# A nanobody against glycine–tRNA ligase

A phenylalanine near the end of a helix marked this site on glycine–tRNA ligase, and all three CDRs of the starting nanobody reached it. Structures were modelled, and computation rather than measurement decided whether each mutation strengthened, weakened or maintained binding.

Target sequence: MFNDFEAEANRLIEEGLVHPAYDYILKCSHTFNLLDARGTVSVTERAGFLSRIRNMARKVARAFVEEREN

Starting nanobody, numbered sequentially: QVQLVESGGGLVQAGGTLKLSCAASGSGFDIILMAWYRQAPGKQRELVASILGDLLIEYADSVKGRFTISKDNAENTLYLRMNSLKPEDTAVYYCKAFARSGGRASYYWGQGTQVTVSS

Predicted starting complex, target first:
Amino acid sequence: MFNDFEAEANRLIEEGLVHPAYDYILKCSHTFNLLDARGTVSVTERAGFLSRIRNMARKVARAFVEEREN
Amino acid sequence: QVQLVESGGGLVQAGGTLKLSCAASGSGFDIILMAWYRQAPGKQRELVASILGDLLIEYADSVKGRFTISKDNAENTLYLRMNSLKPEDTAVYYCKAFARSGGRASYYWGQGTQVTVSS
Repeated sequence: MFNDFEAEANRLIEEGLVHPAYDYILKCSHTFNLLDARGTVSVTERAGFLSRIRNMARKVARAFVEEREN
Repeated sequence: QVQLVESGGGLVQAGGTLKLSCAASGSGFDIILMAWYRQAPGKQRELVASILGDLLIEYADSVKGRFTISKDNAENTLYLRMNSLKPEDTAVYYCKAFARSGGRASYYWGQGTQVTVSS
């Protein structure tokens, strides 16, 4: 689930469809929160998931901030 | 439709602190991103800080460590706490939101609030 949402978010970012991409980033975040709440995520795994979510979020945030330039 | 109203601007001495607010009002909207911009006389408007949902906060290098962006989801209000203010922070500060309402996503701007920092 997480990997599938991540793949779709990145595909949409590459296509410039950042509004739909944001929704898939939210799905990644929700999936991670469920895994984390179940205690199934190590400290190292948590850092990895958060880094992946943050990287996608940064790309989307930049697109929103620069909407008039793009 | 979303309406943004900034407040909290004013005159403050260098080294001082000020807290800006941006109240978002309207019905049936979901805010995706909020940001503070500023425009000094004779300069282009520049990004100061942004917050994307609960996922990411970013700052301009010129304000890192001095300014803090935050939000209150229950009040749909964005804040900017400005510490260690300098004369070069003098500008009109604008709130910007990217929000969905009725299935449409659009950008909205406030009218701005003046911040003046005297030496």

That phenylalanine, the target's F64, lay beside A57, V60, A61 and V65, with H19 and Y22 on another helix. Each candidate was compared with the reference, the best design so far. All mutations were in the binder.

## Y107W

With Y107W, the binder was predicted to bind less avidly. In CDR3, Y107 had rested against the target's F64 and E67 and hydrogen-bonded to the F64 backbone. The bulkier tryptophan kept its F64 contacts but traded E67 for V65, and binder Y37 lost its hydrogen bond to the V65 backbone.

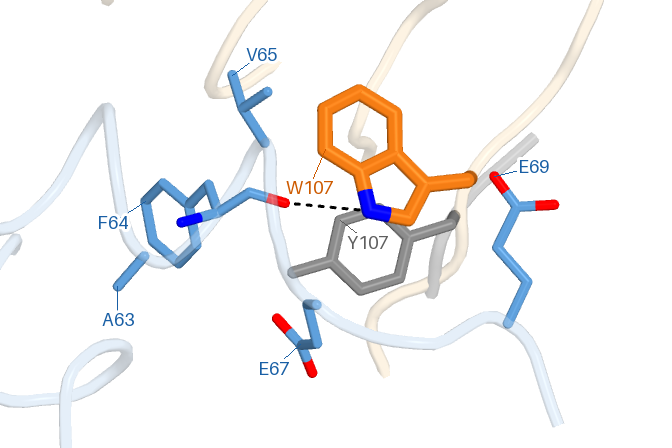
Y107W near target F64, V65 and E67, with the old side chain gray, the new one orange and target residues blue. In every panel, a dashed line is a polar contact in that particular model; the description keeps to bonds found in a majority of the models.

## Y107M

Predicted binding after Y107M deteriorated. Methionine touched only the target's E69, giving up F64 and E67. A flexible chain seemed a poor substitute for the flat ring.

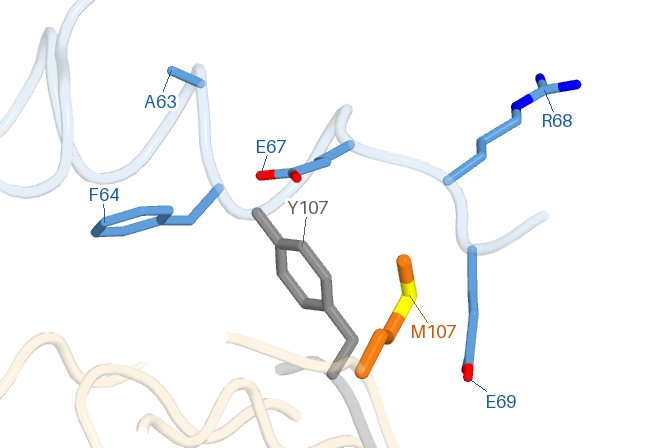
Y107M near target F64, E67 and E69.

## I32F and Y107F

For I32F with Y107F, computed affinity fell sharply. I32, in CDR1, had nestled against the target's Y22 and F64. The candidate could not be placed reliably, so crowding at 32 and loss of the hydroxyl at 107 both remained possible causes.

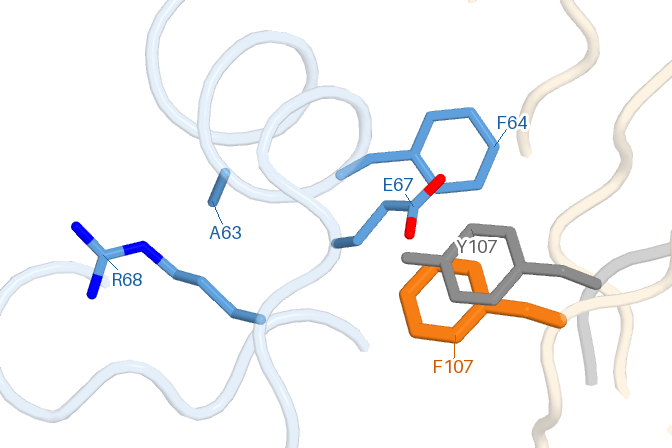
Y107F near target A63, F64, E67 and R68.

## L33F and F98Y

With L33F and F98Y, the binder was expected to bind more avidly. In CDR1, F33 added the target's V65 to the leucine's contacts with A61 and F64. In CDR3, Y98 stayed against H19 and F64 and gained a hydrogen bond to H19. Binder Y107 and W109 formed hydrogen bonds to the target's R68 backbone and E67, respectively, while binder R100 lost its salt bridge to D23. Both mutations entered the reference.

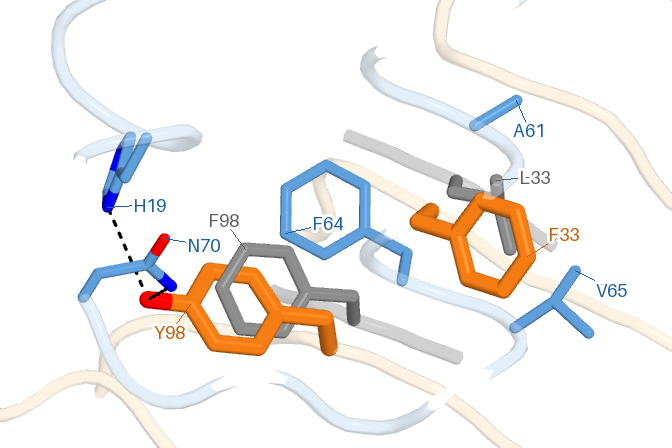
L33F and F98Y near target H19, A61, F64, V65 and N70.

## D30R

Modelled binding after D30R improved, and the mutation was carried forward. Neither residue at this CDR1 position touched the target consistently, so contacts did not explain the gain. A positive charge may have better suited the target's acidic D23.

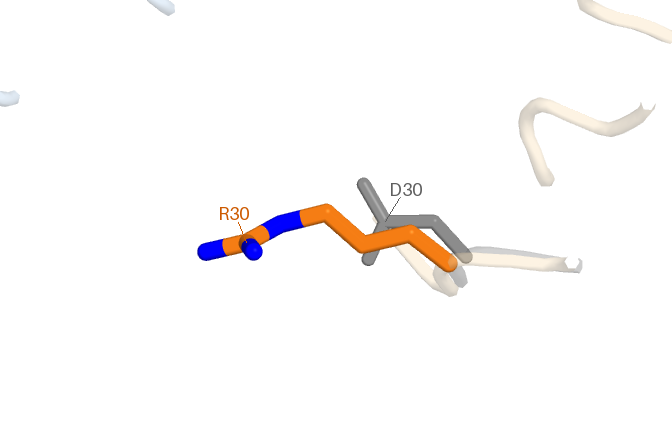
D30R, with no target residue close enough to draw.

## Y98W

Y98W lowered the predicted affinity. In the reference, Y98 lay against the target's H19 and F64 and hydrogen-bonded to H19 and N70. Tryptophan kept only F64, and binder I32 also lost H19, suggesting that the larger ring fitted poorly.

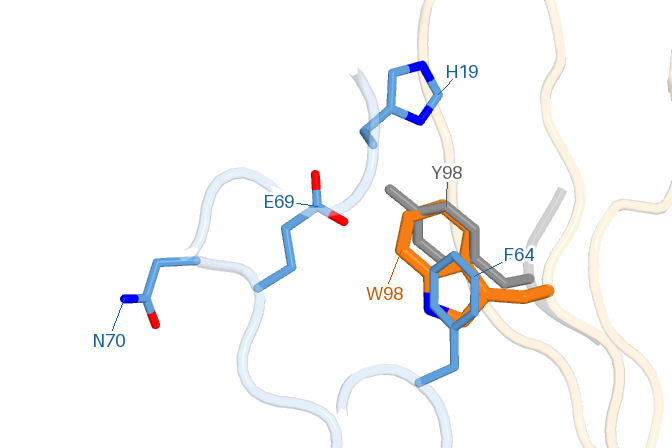
Y98W near target H19, F64 and N70.

## L55P and L56P

With L55P and L56P, the binder was predicted to bind far less avidly. In CDR2, L55 had covered the target's Y22, I25, L26 and A57, and L56 had met A57 and R58. No trustworthy complex emerged. Adjacent prolines may have distorted the loop as well as removing nonpolar surface.

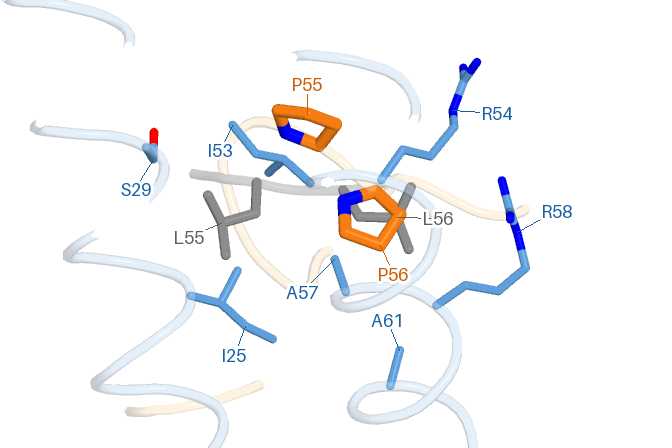
L55P and L56P, laid onto the earlier pose, near target I25, R54, A57 and R58.

## F33L, L56Y, R100K and S106A

Computed binding after F33L, L56Y, R100K and S106A deteriorated greatly. L33 retained the phenylalanine's partners, Y56 added the target's R54 and A61, K100 stayed on H19, and position 106 remained out of steady contact. Binder L55 lost Y22 and A57, and binder E58 switched its salt bridge from target R58 to R62. The smaller side chain at 33 may have fitted more loosely, but no mutation was isolated.

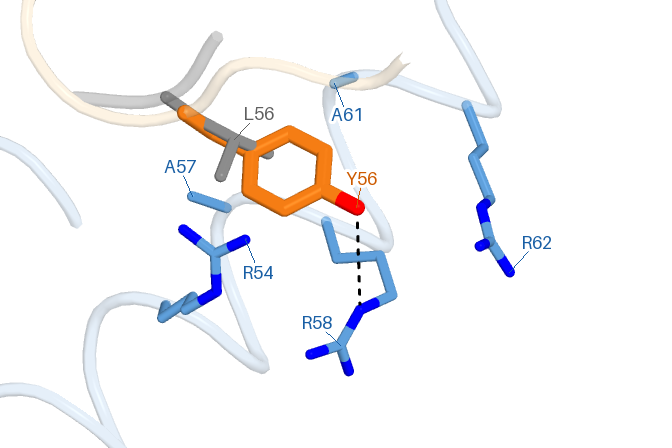
L56Y near target R54, A57, R58, A61 and R62.

## K96R

For K96R, predicted affinity dropped steeply. The CDR3 lysine had hydrogen-bonded to the backbone of target F64 and V65 and formed a salt bridge with E67. Arginine instead reached the E67 backbone and R68, and binder Y98, Y107 and W109 lost hydrogen bonds nearby. Lysine's compact amino group probably capped the helix end, where backbone carbonyls are exposed, in a way the broader guanidinium could not.

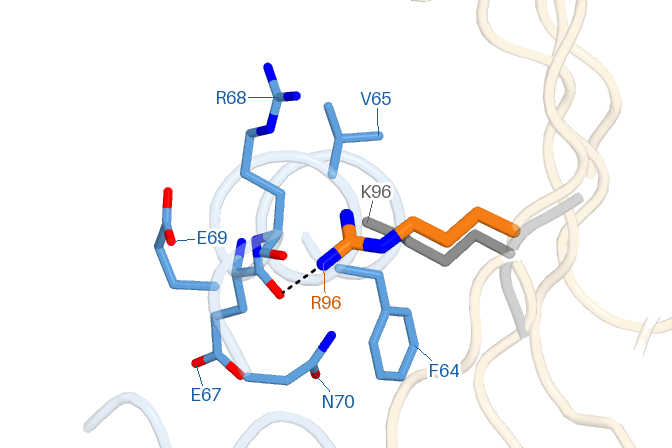
K96R near target F64, V65, E67 and R68.

## F33Y

With F33Y, the binder was expected to bind much less avidly. Tyrosine kept the target's A61 and F64 but lost V65, as did the binder's framework residues Y37 and L47. The added hydroxyl probably found neither room nor a partner in this nonpolar spot.

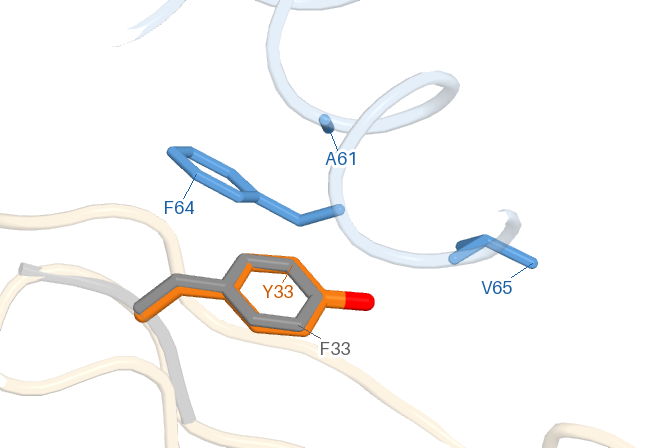
F33Y near target A61, F64 and V65.

## F33N and Y107H

Predicted binding after F33N and Y107H worsened severely, and the model could not settle on a complex. Both aromatic neighbours of the target's F64 had become smaller and more polar, which plausibly weakened packing, though their effects could not be separated.

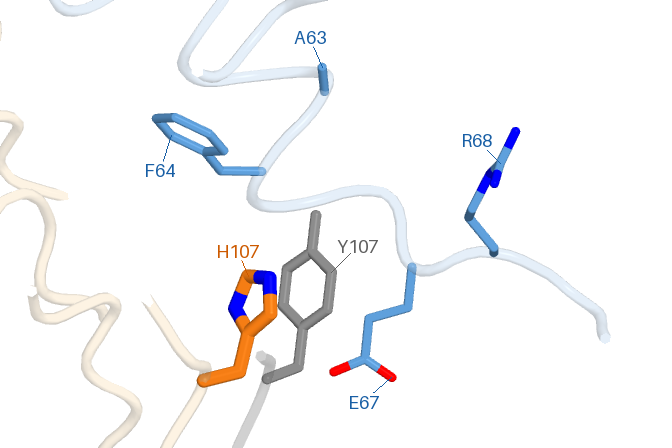
Y107H near target A63, F64, E67 and R68.

## Y107G

Y107G sent computed affinity far down. Glycine kept none of the tyrosine's contacts with target F64, E67 and R68, and binder K96 lost its hydrogen bond to the V65 backbone. Binder R100 regained its salt bridge to D23, apparently without compensating. The ring may have braced neighbouring contacts besides making its own.

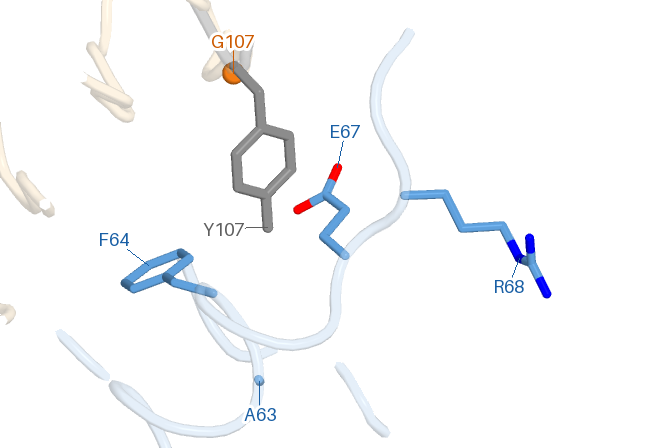
Y107G near target F64, E67 and R68.

## F33V

With F33V, the binder was predicted to bind far more weakly, and its placement was uncertain. Valine is nonpolar but was probably too short to fill the space against the target's A61, F64 and V65.

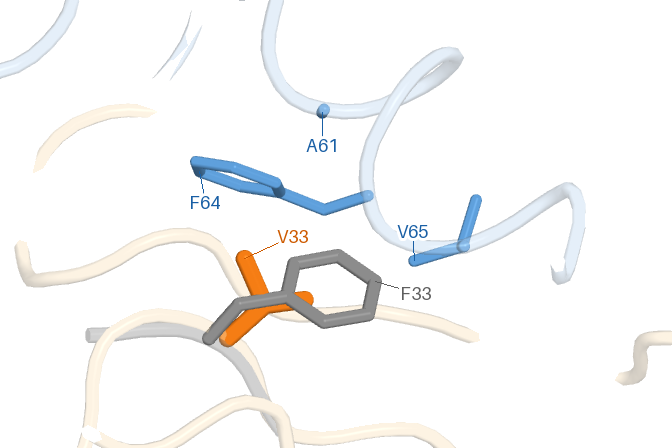
F33V near target A61, F64 and V65.

## Y98F

Modelled binding after Y98F remained comparable, and the reference kept its tyrosine. Phenylalanine touched the target's H19, F64 and N70 without hydrogen bonds. The ring thus seemed to matter more than the hydroxyl, suggesting that L33F had supplied most of the earlier paired gain.

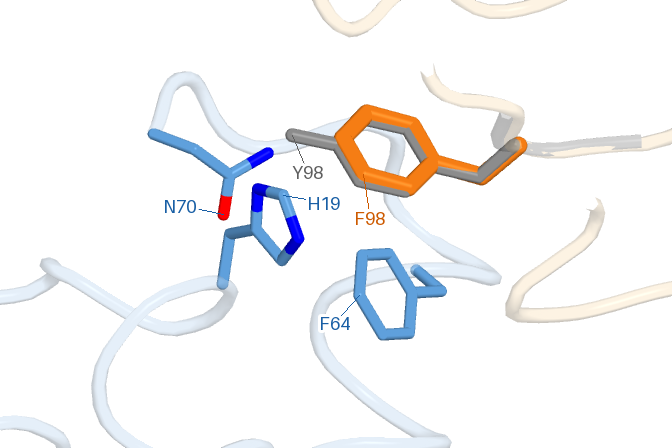
Y98F near target H19, F64 and N70.

## G28I, F29L, L56Y and R100Q

For G28I, F29L, L56Y and R100Q together, predicted affinity rose, and all were carried forward. Positions 28 and 29 had no lasting target contacts before or after. Y56 extended the leucine's reach to target R54 and A61, and Q100 stayed against H19.

Binder R30 now hydrogen-bonded to H19 and formed a salt bridge with D23, perhaps helped by the loss of a competing positive charge at 100. Binder L55 lost A57, and binder E58 lost its bridge to target R58. No single mutation could be credited, and L56Y had also appeared in a much poorer candidate.

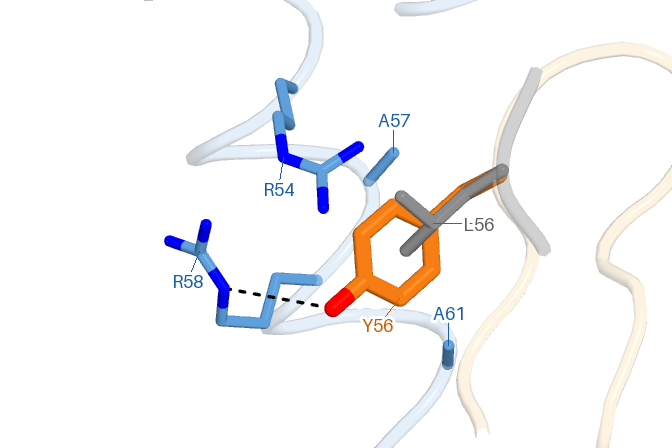
L56Y near target R54, A57, R58 and A61.

## G102R

With G102R, the binder was expected to bind much as before, and the mutation was not kept. Neither residue at this CDR3 position engaged the target steadily, so the added charge presumably had little to act on.

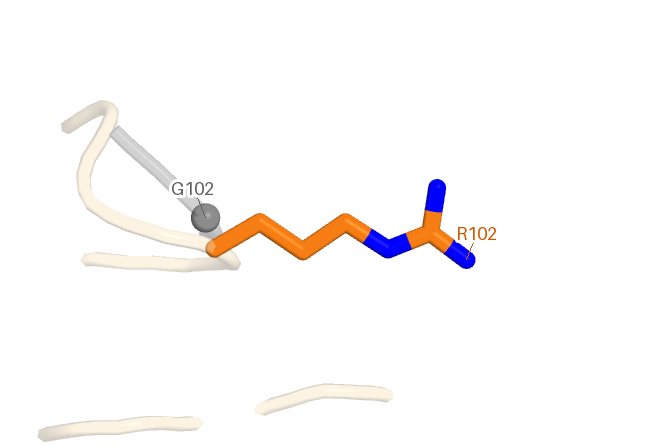
G102R, with no target residue close enough to draw.

## R30P and Y56P

Predicted binding after R30P and Y56P deteriorated sharply, with no dependable arrangement of the complex. Proline could offer neither arginine's polar bonds to target H19 and D23 nor tyrosine's coverage of R54, A57, R58 and A61. Either loop may also have been distorted.

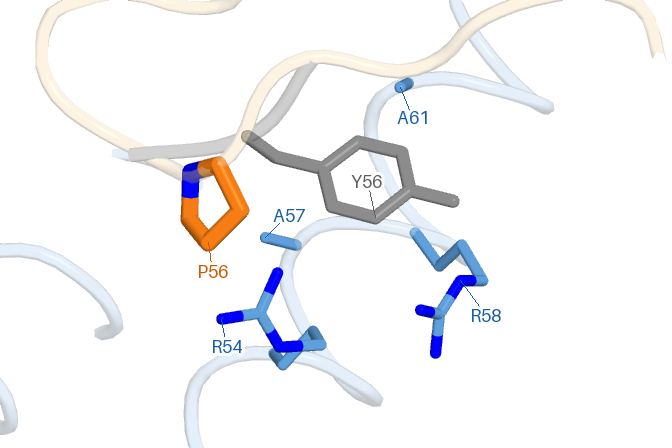
Y56P near target R54, A57, R58 and A61.

## L52N

For L52N, computed affinity fell a long way. This CDR2 leucine had sat among the target's Y22, A57, V60, A61 and F64. Asparagine lost V60 and hydrogen-bonded to the A57 backbone, which probably did not repay burying a polar amide in a hydrophobic patch.

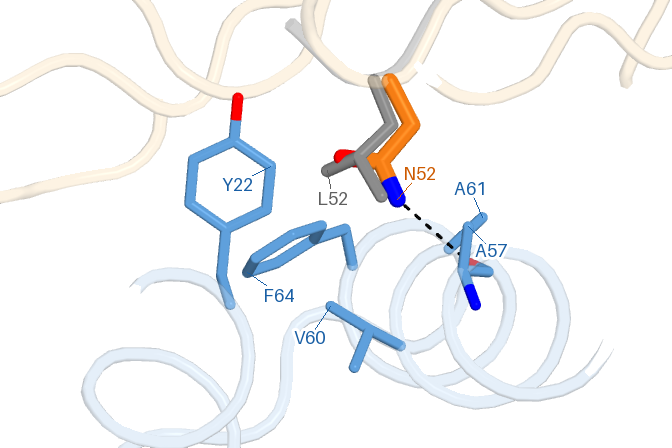
L52N near target Y22, A57, V60, A61 and F64.

## The resulting design

The best design overall carried G28I, F29L, D30R, L33F, L56Y, F98Y and R100Q. It was predicted to bind far better than the starting nanobody, with a confidently modelled interface.

Final sequence: QVQLVESGGGLVQAGGTLKLSCAASGSILRIIFMAWYRQAPGKQRELVASILGDLYIEYADSVKGRFTISKDNAENTLYLRMNSLKPEDTAVYYCKAYAQSGGRASYYWGQGTQVTVSS

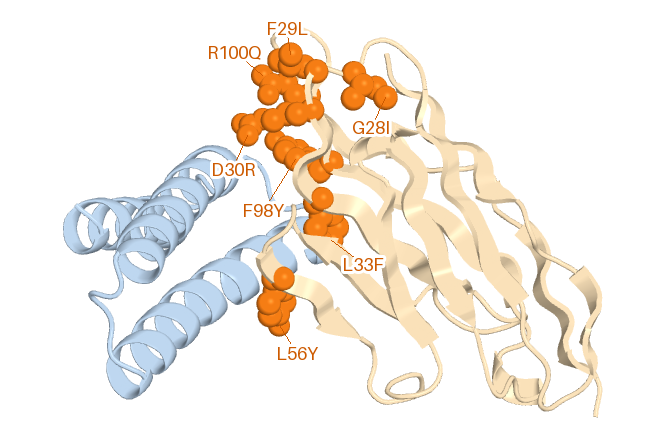
The final complex, with the target pale blue, the binder pale orange and side chains that differ from the start as orange spheres.

## What the target wanted

The predictions favored close nonpolar packing around the target's F64, with leucine at binder position 52, phenylalanine at 33, and phenylalanine or tyrosine at 98. Binder I32 and L55 extended this surface toward Y22, though neither was varied alone.

At the target's helix end and following loop, the predictions favored lysine at binder position 96 and tyrosine at 107, accompanied by framework Y37, L47 and W109. At the edge, they favored arginine over aspartate at 30, which came to pair with the target's D23. Tyrosine at 56 was supported only in combination.

The changes they disfavored were polar groups at 33 or 52, valine at 33, arginine at 96, tryptophan at 98 or 107, loss of the ring at 107, and the paired prolines tried in CDR1 and CDR2.